The target is the alkaline phosphatase synthesis transcriptional regulatory protein PhoP from Pirellulaceae.

Target sequence: MSRSTNAKILLVEAERVLADLTAFRLELLGYDLTVVSEGAQARDYLRRSPIDLMIVDTKLPEGDGIEWLTELRLEFKADDFPVMMFSLDPSLESVRRAILAGAQDYLITPFDPTVLEEKVQNLLMLGVTA

Starting antibody Fv, numbered sequentially along each chain: VH: QVKLVESGGGVVQPGRSLRLSCEASGFTSDLSQYHWVRQAPGKGLEWVAVIRLQTNKKYYADSVKGRFTISRDNSKNTVFMQMDSLRAEDTAVYYCHRVALRRRKSFFYWGQGTLVTVSS VL: DIQMTQSPSTLSASVGDRVTITCRASQFIFFYLAWYQQKPGKAPKLLIYKISKLASGVPSRFSGSGSETHFTLTISSLQPDDVATYYCQELSVYPYTFGQGTKVEIK

Predicted complex (target, then binder):
Amino acid sequence: MSRSTNAKILLVEAERVLADLTAFRLELLGYDLTVVSEGAQARDYLRRSPIDLMIVDTKLPEGDGIEWLTELRLEFKADDFPVMMFSLDPSLESVRRAILAGAQDYLITPFDPTVLEEKVQNLLMLGVTA
Amino acid sequence: QVKLVESGGGVVQPGRSLRLSCEASGFTSDLSQYHWVRQAPGKGLEWVAVIRLQTNKKYYADSVKGRFTISRDNSKNTVFMQMDSLRAEDTAVYYCHRVALRRRKSFFYWGQGTLVTVSS
Amino acid sequence: DIQMTQSPSTLSASVGDRVTITCRASQFIFFYLAWYQQKPGKAPKLLIYKISKLASGVPSRFSGSGSETHFTLTISSLQPDDVATYYCQELSVYPYTFGQGTKVEIK
């Protein structure tokens, strides 16, 4: 980053190793990462600070992250920021649920870090409202 | 404001090489992707290659993999495509297409194209 | 590789008509779909990205919609300036495949 112009990413991920690896890879590219482990923490953060992208796991301490996203999207619309889901579930059914809940992309874990980096770039470049 | 100028096209025999250039003027940043897209006469668009400047990663269509190489010169804001072992089916207009992110907005630029003709 | 199938190949319509072009992907491409307009002898021009977002300077008579593998480009009231060939492109998985194109003509 030039520090003031780098995209702001909120990562909502309770699994520590995945969160640390993801943050490390994205910070190397100059992004401004905030990592929280719970949906409640993410909601509190969003009410105080704007972001350019949220990454959220389908497994949260509160339960199903897809259902959590459905509720979040009542307050924060897709046009506010794109969402990418992290998930162990590769099924098309889970992907469809995520899209209906208001996600713009879905990344199966574990992943190739290159795929993460390219999806993040594309979501920031091709998904941001003018 | 931003202009893309392709150069390096021409007429060559099969098996020969050409090097295409795409020079960007105006705003330039490392948050750009440069694509090469080609169009054979009377045909549709075909994606050929990309270089992602943020990560320096490069990707190619199967039809050109191993024969074409995309590269960049950061000091001159120029992207190149080295085309080796050219075949008649590579005959096309080659467009440079830039996707850039600036101030949280995406910008999309196309060059005017440069013609490559491969014939015996 | 993802195959992108456009229909129709050629479309003739009158000025003022509503025009719809479809694009079908061979697999799920999320929101990574763009539409381009190309006039003879000219470079392509981006019309729509992320399925439904209008590019800067594109008239509001153009719109995009769709989900999963079925996408549409709509021109609500065809104008003479809209005579061109239209392409969809997926930007989900390399290689970034274009549809075959749809030629739009005034009748």

Every structure and effect on binding described here was computed rather than measured.

## Mutant 1: CDR-H3 and CDR-L3

Heavy-chain V99M/A100L with light-chain L91V was predicted to weaken binding greatly. In the starting design, the first baseline, heavy-chain Val99 rested against target Met125, heavy-chain Ala100 grazed it, and light-chain Leu91 lay against target Leu126. The mutant could not be placed reliably on the target. Two larger side chains may have crowded Met125, or the shorter valine may have fallen short of Leu126.

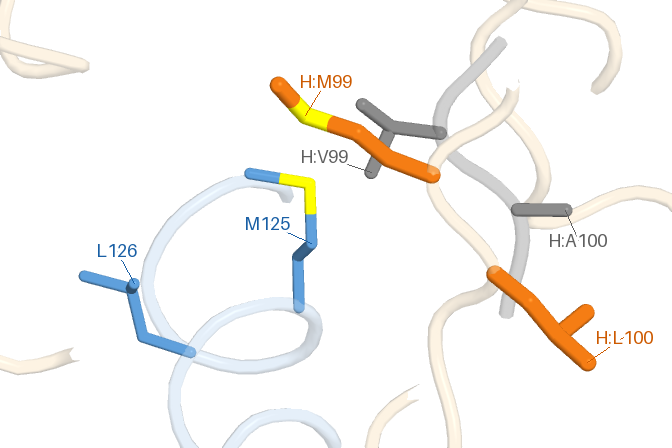
Heavy-chain V99M/A100L near target Met125 and Leu126, with old side chains gray, new ones orange and target residues blue. In every panel, a dashed line is a polar contact in that particular model; only those that persist from model to model count as bonds in the text.

## Mutant 2: Two CDR-L1 phenylalanines

With light-chain F28H/F30M in place, the binder was predicted to fall far short of the baseline. Light-chain Phe28 had covered Leu92, Val95 and Ile99 on a target helix, while light-chain Phe30 spanned target Val95, Ile99, Asp105 and Tyr106. No dependable bound structure emerged. Polar histidine and flexible methionine probably suited this largely hydrophobic patch less well than two phenyl rings.

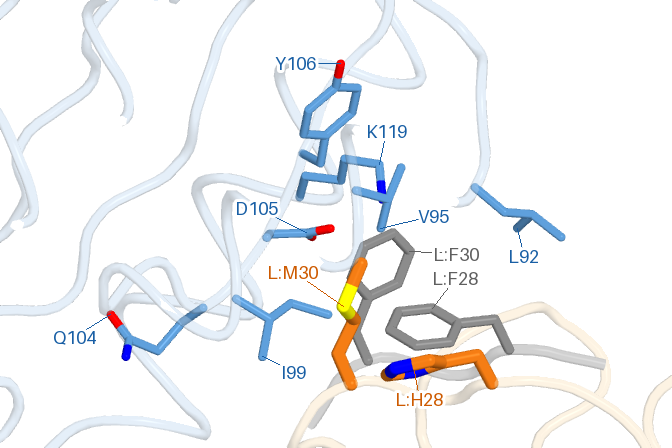
Light-chain F28H/F30M beside target Leu92, Val95, Ile99, Asp105 and Tyr106.

## Mutant 3: A phenylalanine in each chain

Compared with the baseline, the binder carrying heavy-chain F108L and light-chain F28R showed a large loss of predicted affinity. Heavy-chain Phe108 had contacted target Leu126, and light-chain Phe28 the hydrophobic helix face. The new binding geometry was uncertain, but burying arginine among nonpolar side chains is generally costly and may have contributed.

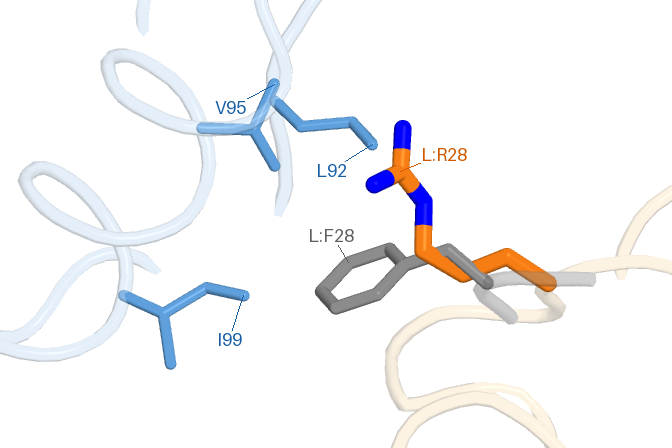
Light-chain F28R facing target Leu92, Val95 and Ile99.

## Mutant 4: CDR-H3 and CDR-L1

Heavy-chain R104H with light-chain F28N/F30L sharply weakened computed binding. Heavy-chain Arg104 had formed a salt bridge with target Asp52, which a shorter, mostly neutral histidine would struggle to keep. Both light-chain rings over target Val95 and Ile99 were also removed. Without a trustworthy model of the complex, these possible costs could not be separated.

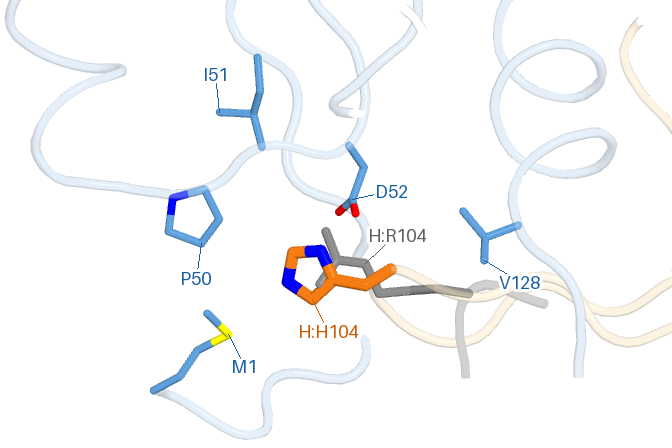
Heavy-chain R104H near target Ile51, Asp52 and Val128.

## Mutant 5: Two aliphatic side chains

With heavy-chain S106I and light-chain F31L, the binder was expected to underperform the baseline. Heavy-chain Ser106 had hydrogen-bonded to the backbone of target Met125, whereas isoleucine offered only nonpolar contact with target Met125 and Val128. Light-chain Leu31 kept the phenylalanine's contact with target Gln104 but lost Ile99. Several contacts elsewhere also disappeared, and the added packing apparently did not compensate.

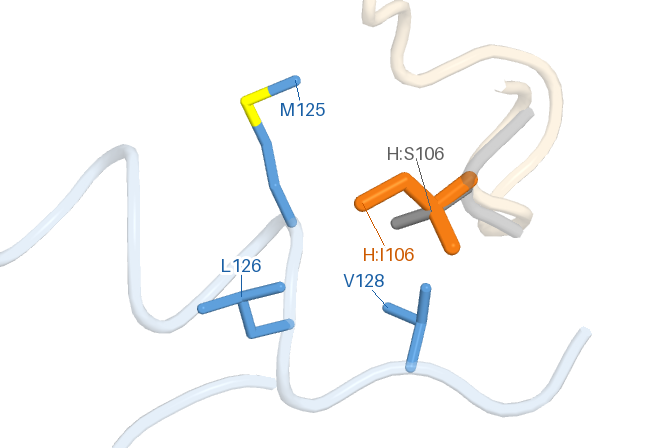
Heavy-chain S106I beside target Met125, Leu126 and Val128.

## Mutant 6: CDR-H2 and CDR-L3

Relative to the baseline, the binder carrying heavy-chain Q54L and light-chain S92Y gained predicted affinity. Heavy-chain position 54 traded a hydrogen bond to target Tyr31 for packing against target Leu29, a natural partner for leucine. Light-chain Tyr92 just reached target Lys119, where serine had made no steady contact. Hydrophobic burial may explain the gain, although neither edit was tested alone. Both entered the baseline.

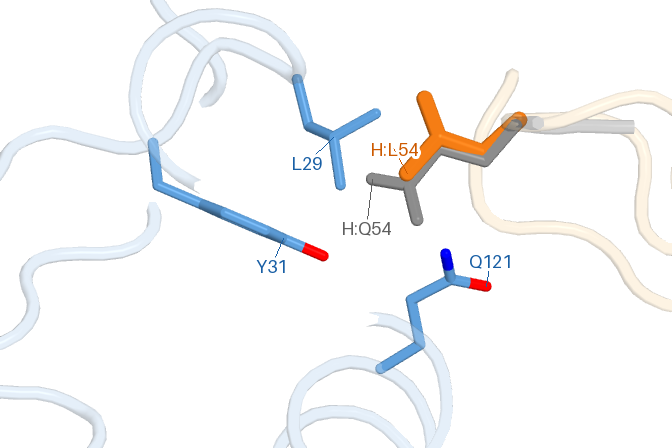
Heavy-chain Q54L among target Leu29, Tyr31 and Gln121.

## Mutant 7: Two CDR-H2 positions

Heavy-chain L54F/K57R weakened predicted binding. Heavy-chain Phe54 met target Leu29, as leucine had. Heavy-chain Lys57 had only brushed target Thr114 and Glu118, while arginine hydrogen-bonded to Thr114 but approached the like charge of target Arg25. Ring bulk or repulsion could have been responsible, but the contacts did not settle which.

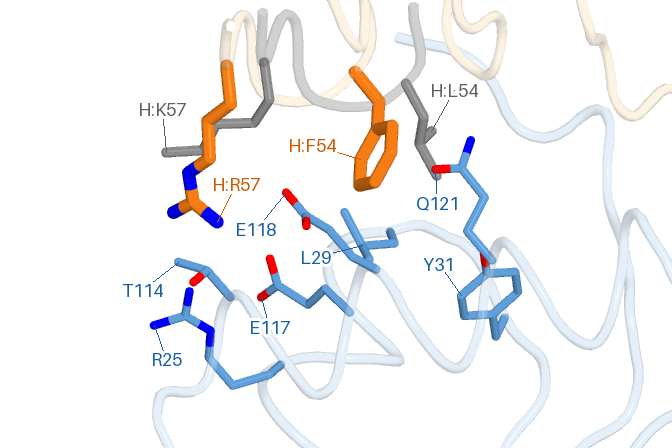
Heavy-chain L54F/K57R near target Arg25, Leu29, Thr114 and Glu118.

## Mutant 8: CDR-H2, CDR-H3 and CDR-L2

With heavy-chain R52T/L101I and light-chain K53R in place, modelled binding fell far below the baseline. Heavy-chain Arg52 had hydrogen-bonded to target Gln121, Asn122 and the Glu118 backbone. Heavy-chain Leu101 had touched target Leu124 and Met125, and light-chain Lys53 had paired with target Asp79. The mutant's placement was unresolved. Threonine seemed too short to sustain the arginine's network, though the other edits may also have mattered.

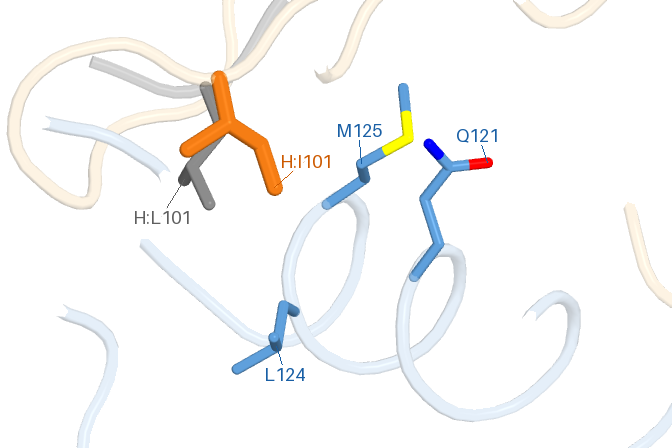
Heavy-chain L101I beside target Gln121, Leu124 and Met125.

## Mutant 9: Three light-chain aromatics

Against the baseline, the binder carrying light-chain F30W/Y32I/Y92F showed a steep drop in computed affinity. Light-chain Phe30 had lain between a target helix and strand, light-chain Tyr32 had hydrogen-bonded to target Asp105 and touched Leu126, and light-chain Tyr92 had skimmed target Lys119. No reliable complex was obtained. Tryptophan may have been too bulky, and isoleucine supplied neither a ring nor a hydroxyl.

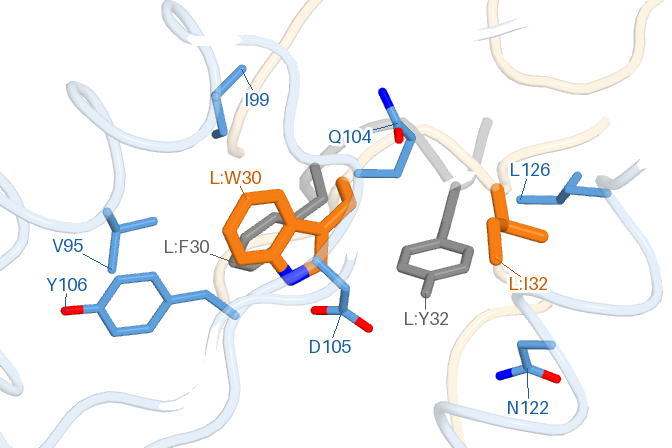
Light-chain F30W/Y32I near target Val95, Ile99, Asp105 and Leu126.

## Mutant 10: CDR-H2 and CDR-L1

Heavy-chain K57R with light-chain Y32F improved predicted binding, and both edits were carried forward. Lacking the hydroxyl, light-chain Phe32 left target Asp105 and settled against target Asn122, Leu123 and Leu126, a more hydrophobic setting. Heavy-chain Arg57 formed a salt bridge with target Glu117 that lysine had lacked, and heavy-chain Arg52 gained one with target Glu118. Target Arg25 remained close, as in mutant 7, so that like charge appeared tolerable and the value of K57R may have depended on its accompanying edit.

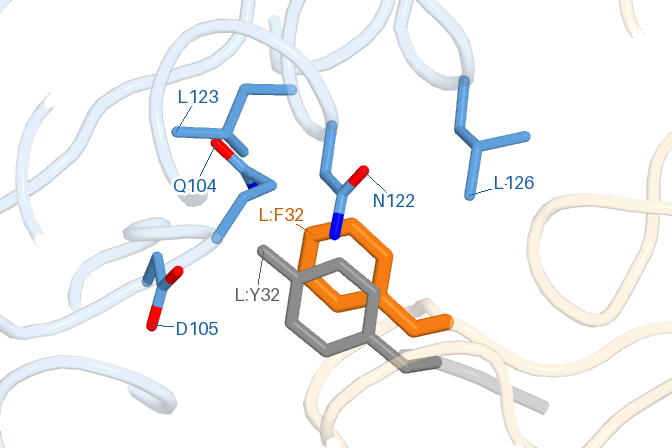
Light-chain Y32F among target Asp105, Asn122, Leu123 and Leu126.

## Mutant 11: Position 30 in both chains

With heavy-chain D30Y and light-chain F30Y, the binder was predicted to trail the baseline by a wide margin. Heavy-chain position 30 exchanged a glancing contact with target Arg3 for packing and a backbone hydrogen bond at target Thr5. Light-chain Tyr30 kept all the phenylalanine's partners. The contacts therefore did not explain the loss, though burying an unpaired hydroxyl was one possibility.

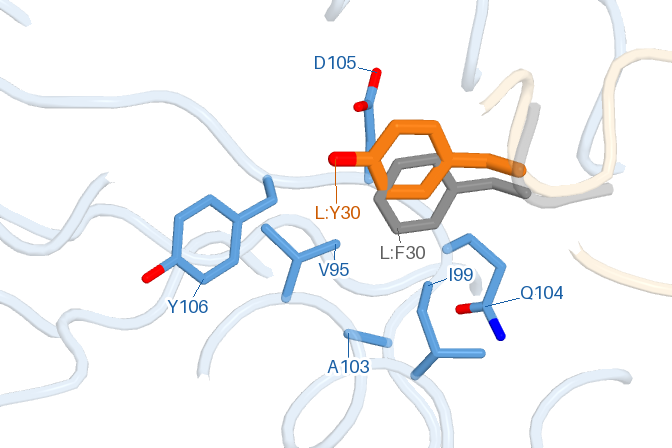
Light-chain F30Y beside target Val95, Ile99, Gln104, Asp105 and Tyr106.

## Mutant 12: CDR-L2 and CDR-L3

Compared with the baseline, the binder carrying light-chain K50W/L91M lost predicted affinity. Light-chain Lys50 had hydrogen-bonded to the backbone of target Gly127, and tryptophan bonded to that of Met125 instead. Light-chain Met91 gave up leucine's packing against target Leu126 and scarcely reached Asn122. The salt bridge between heavy-chain Arg52 and target Glu118 also vanished, and new contacts at target Ala130 apparently fell short of offsetting these losses.

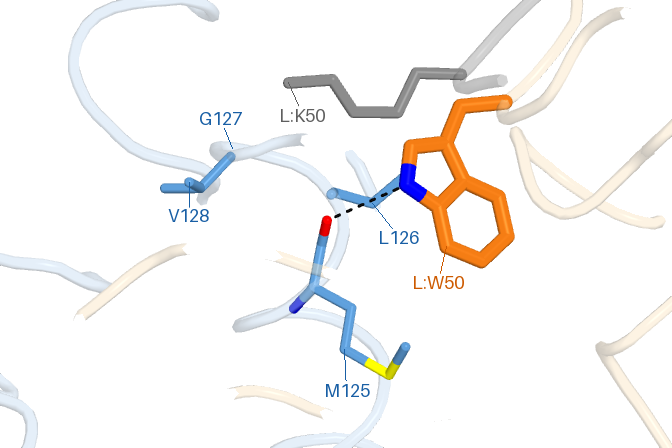
Light-chain K50W near target Met125, Leu126, Gly127 and Val128.

## Mutant 13: CDR-H1, CDR-H3 and CDR-L3

Heavy-chain D30P/L101R with light-chain Y96W strengthened computed binding and became the baseline. Heavy-chain Leu101 had rested on target Met125. Arginine instead formed a salt bridge with target Asp52, hydrogen-bonded to the Leu124 backbone and touched Gly127. Light-chain Trp96 gave up tyrosine's hydrogen bond to target Asn122 and covered Met125, plausibly taking over the leucine's role. Heavy-chain Pro30 made no steady contact, where aspartate had grazed target Arg3. Heavy-chain Arg104 also gained backbone hydrogen bonds with target Val128 and Thr129. No single edit could be credited.

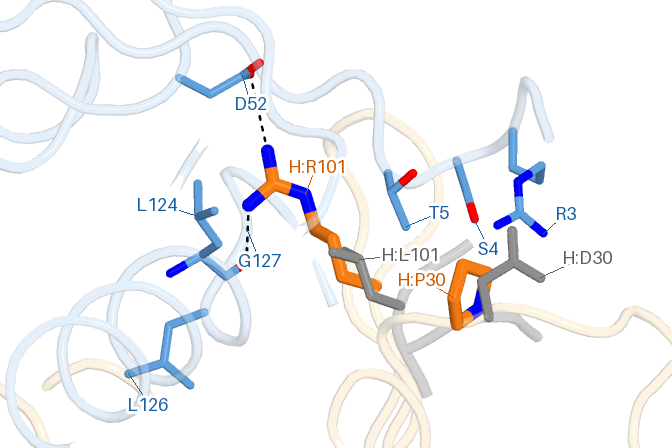
Heavy-chain D30P/L101R with target Arg3, Asp52, Leu124 and Gly127.

## Mutant 14: Two new phenylalanines

With heavy-chain R101F and light-chain W96F in place, the binder was expected to bind far more weakly than the baseline. Heavy-chain Phe101 lay against target Leu124 and Met125 but could make neither arginine's salt bridge nor its hydrogen bond. The smaller light-chain Phe96 lost target Met125 and only brushed Asn122. Extra hydrophobic contact at heavy-chain position 101 seemed a poor exchange for these interactions.

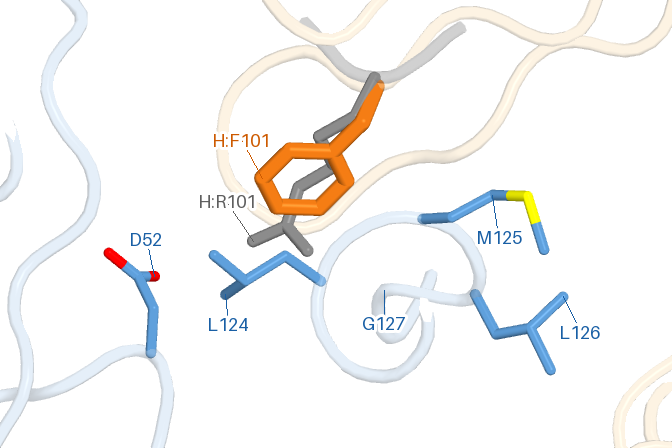
Heavy-chain R101F near target Asp52, Leu124 and Met125.

## Mutant 15: Two amide side chains

Relative to the baseline, the binder carrying heavy-chain K105Q and light-chain Y92N showed lower predicted affinity. Light-chain Tyr92, marginal when introduced, had by now acquired hydrogen bonds to target Asp105, Lys119 and, through its own backbone, Asn122. Asparagine, probably too short to span this site, kept only faint contact with Asn122. Heavy-chain Gln105 lost lysine's packing against target Ala130 and barely reached Thr129.

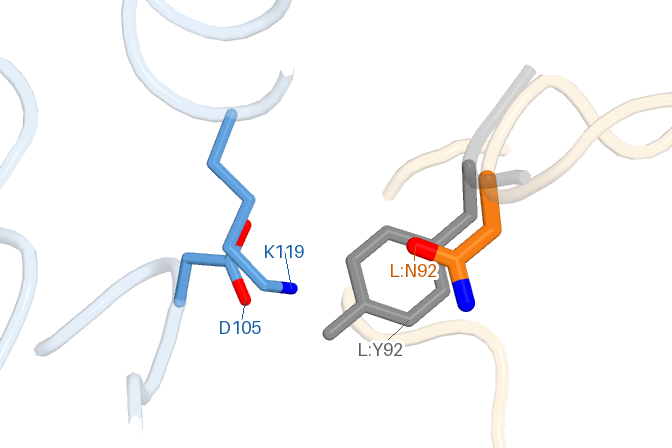
Light-chain Y92N beside target Asp105 and Lys119.

## The resulting design

Mutant 13 was the best overall, with predicted binding far stronger than at the start. It carried heavy-chain D30P/Q54L/K57R/L101R and light-chain Y32F/S92Y/Y96W.

Final sequence: VH: QVKLVESGGGVVQPGRSLRLSCEASGFTSPLSQYHWVRQAPGKGLEWVAVIRLLTNRKYYADSVKGRFTISRDNSKNTVFMQMDSLRAEDTAVYYCHRVARRRRKSFFYWGQGTLVTVSS VL: DIQMTQSPSTLSASVGDRVTITCRASQFIFFFLAWYQQKPGKAPKLLIYKISKLASGVPSRFSGSGSETHFTLTISSLQPDDVATYYCQELYVYPWTFGQGTKVEIK

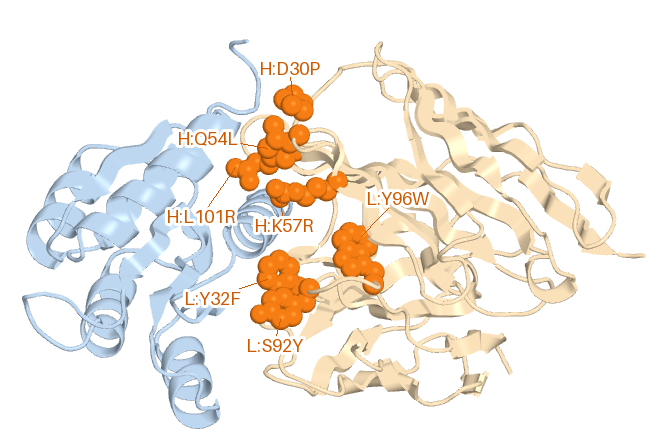
The final complex, with the target pale blue, the binder pale orange and side chains that differ from the start as orange spheres.

## What the target wants

Because edits always came in groups, preferences at single positions remain inferences. On the target's hydrophobic surfaces, the predictions favored light-chain Phe28 and Phe30 over Val95 and Ile99, light-chain Phe32 against Leu123 and Leu126, light-chain Trp96 on Met125, and heavy-chain Leu54 on Leu29.

At acidic sites they favored long, positive side chains: heavy-chain Arg52 and Arg57 at the target's Glu117 and Glu118 patch, and heavy-chain Arg101 and Arg104 at target Asp52. They also favored hydrogen-bonding groups, with light-chain Tyr92 reaching target Asp105 and Lys119, and heavy-chain Ser106 and light-chain Lys50 holding the target backbone around Gly127.

The predictions disfavored designs that put polar residues at light-chain position 28, replaced light-chain Phe30 even with another aromatic, removed the arginines at heavy-chain positions 52, 101 or 104, or placed bulky hydrophobic side chains at heavy-chain position 106 or light-chain position 50.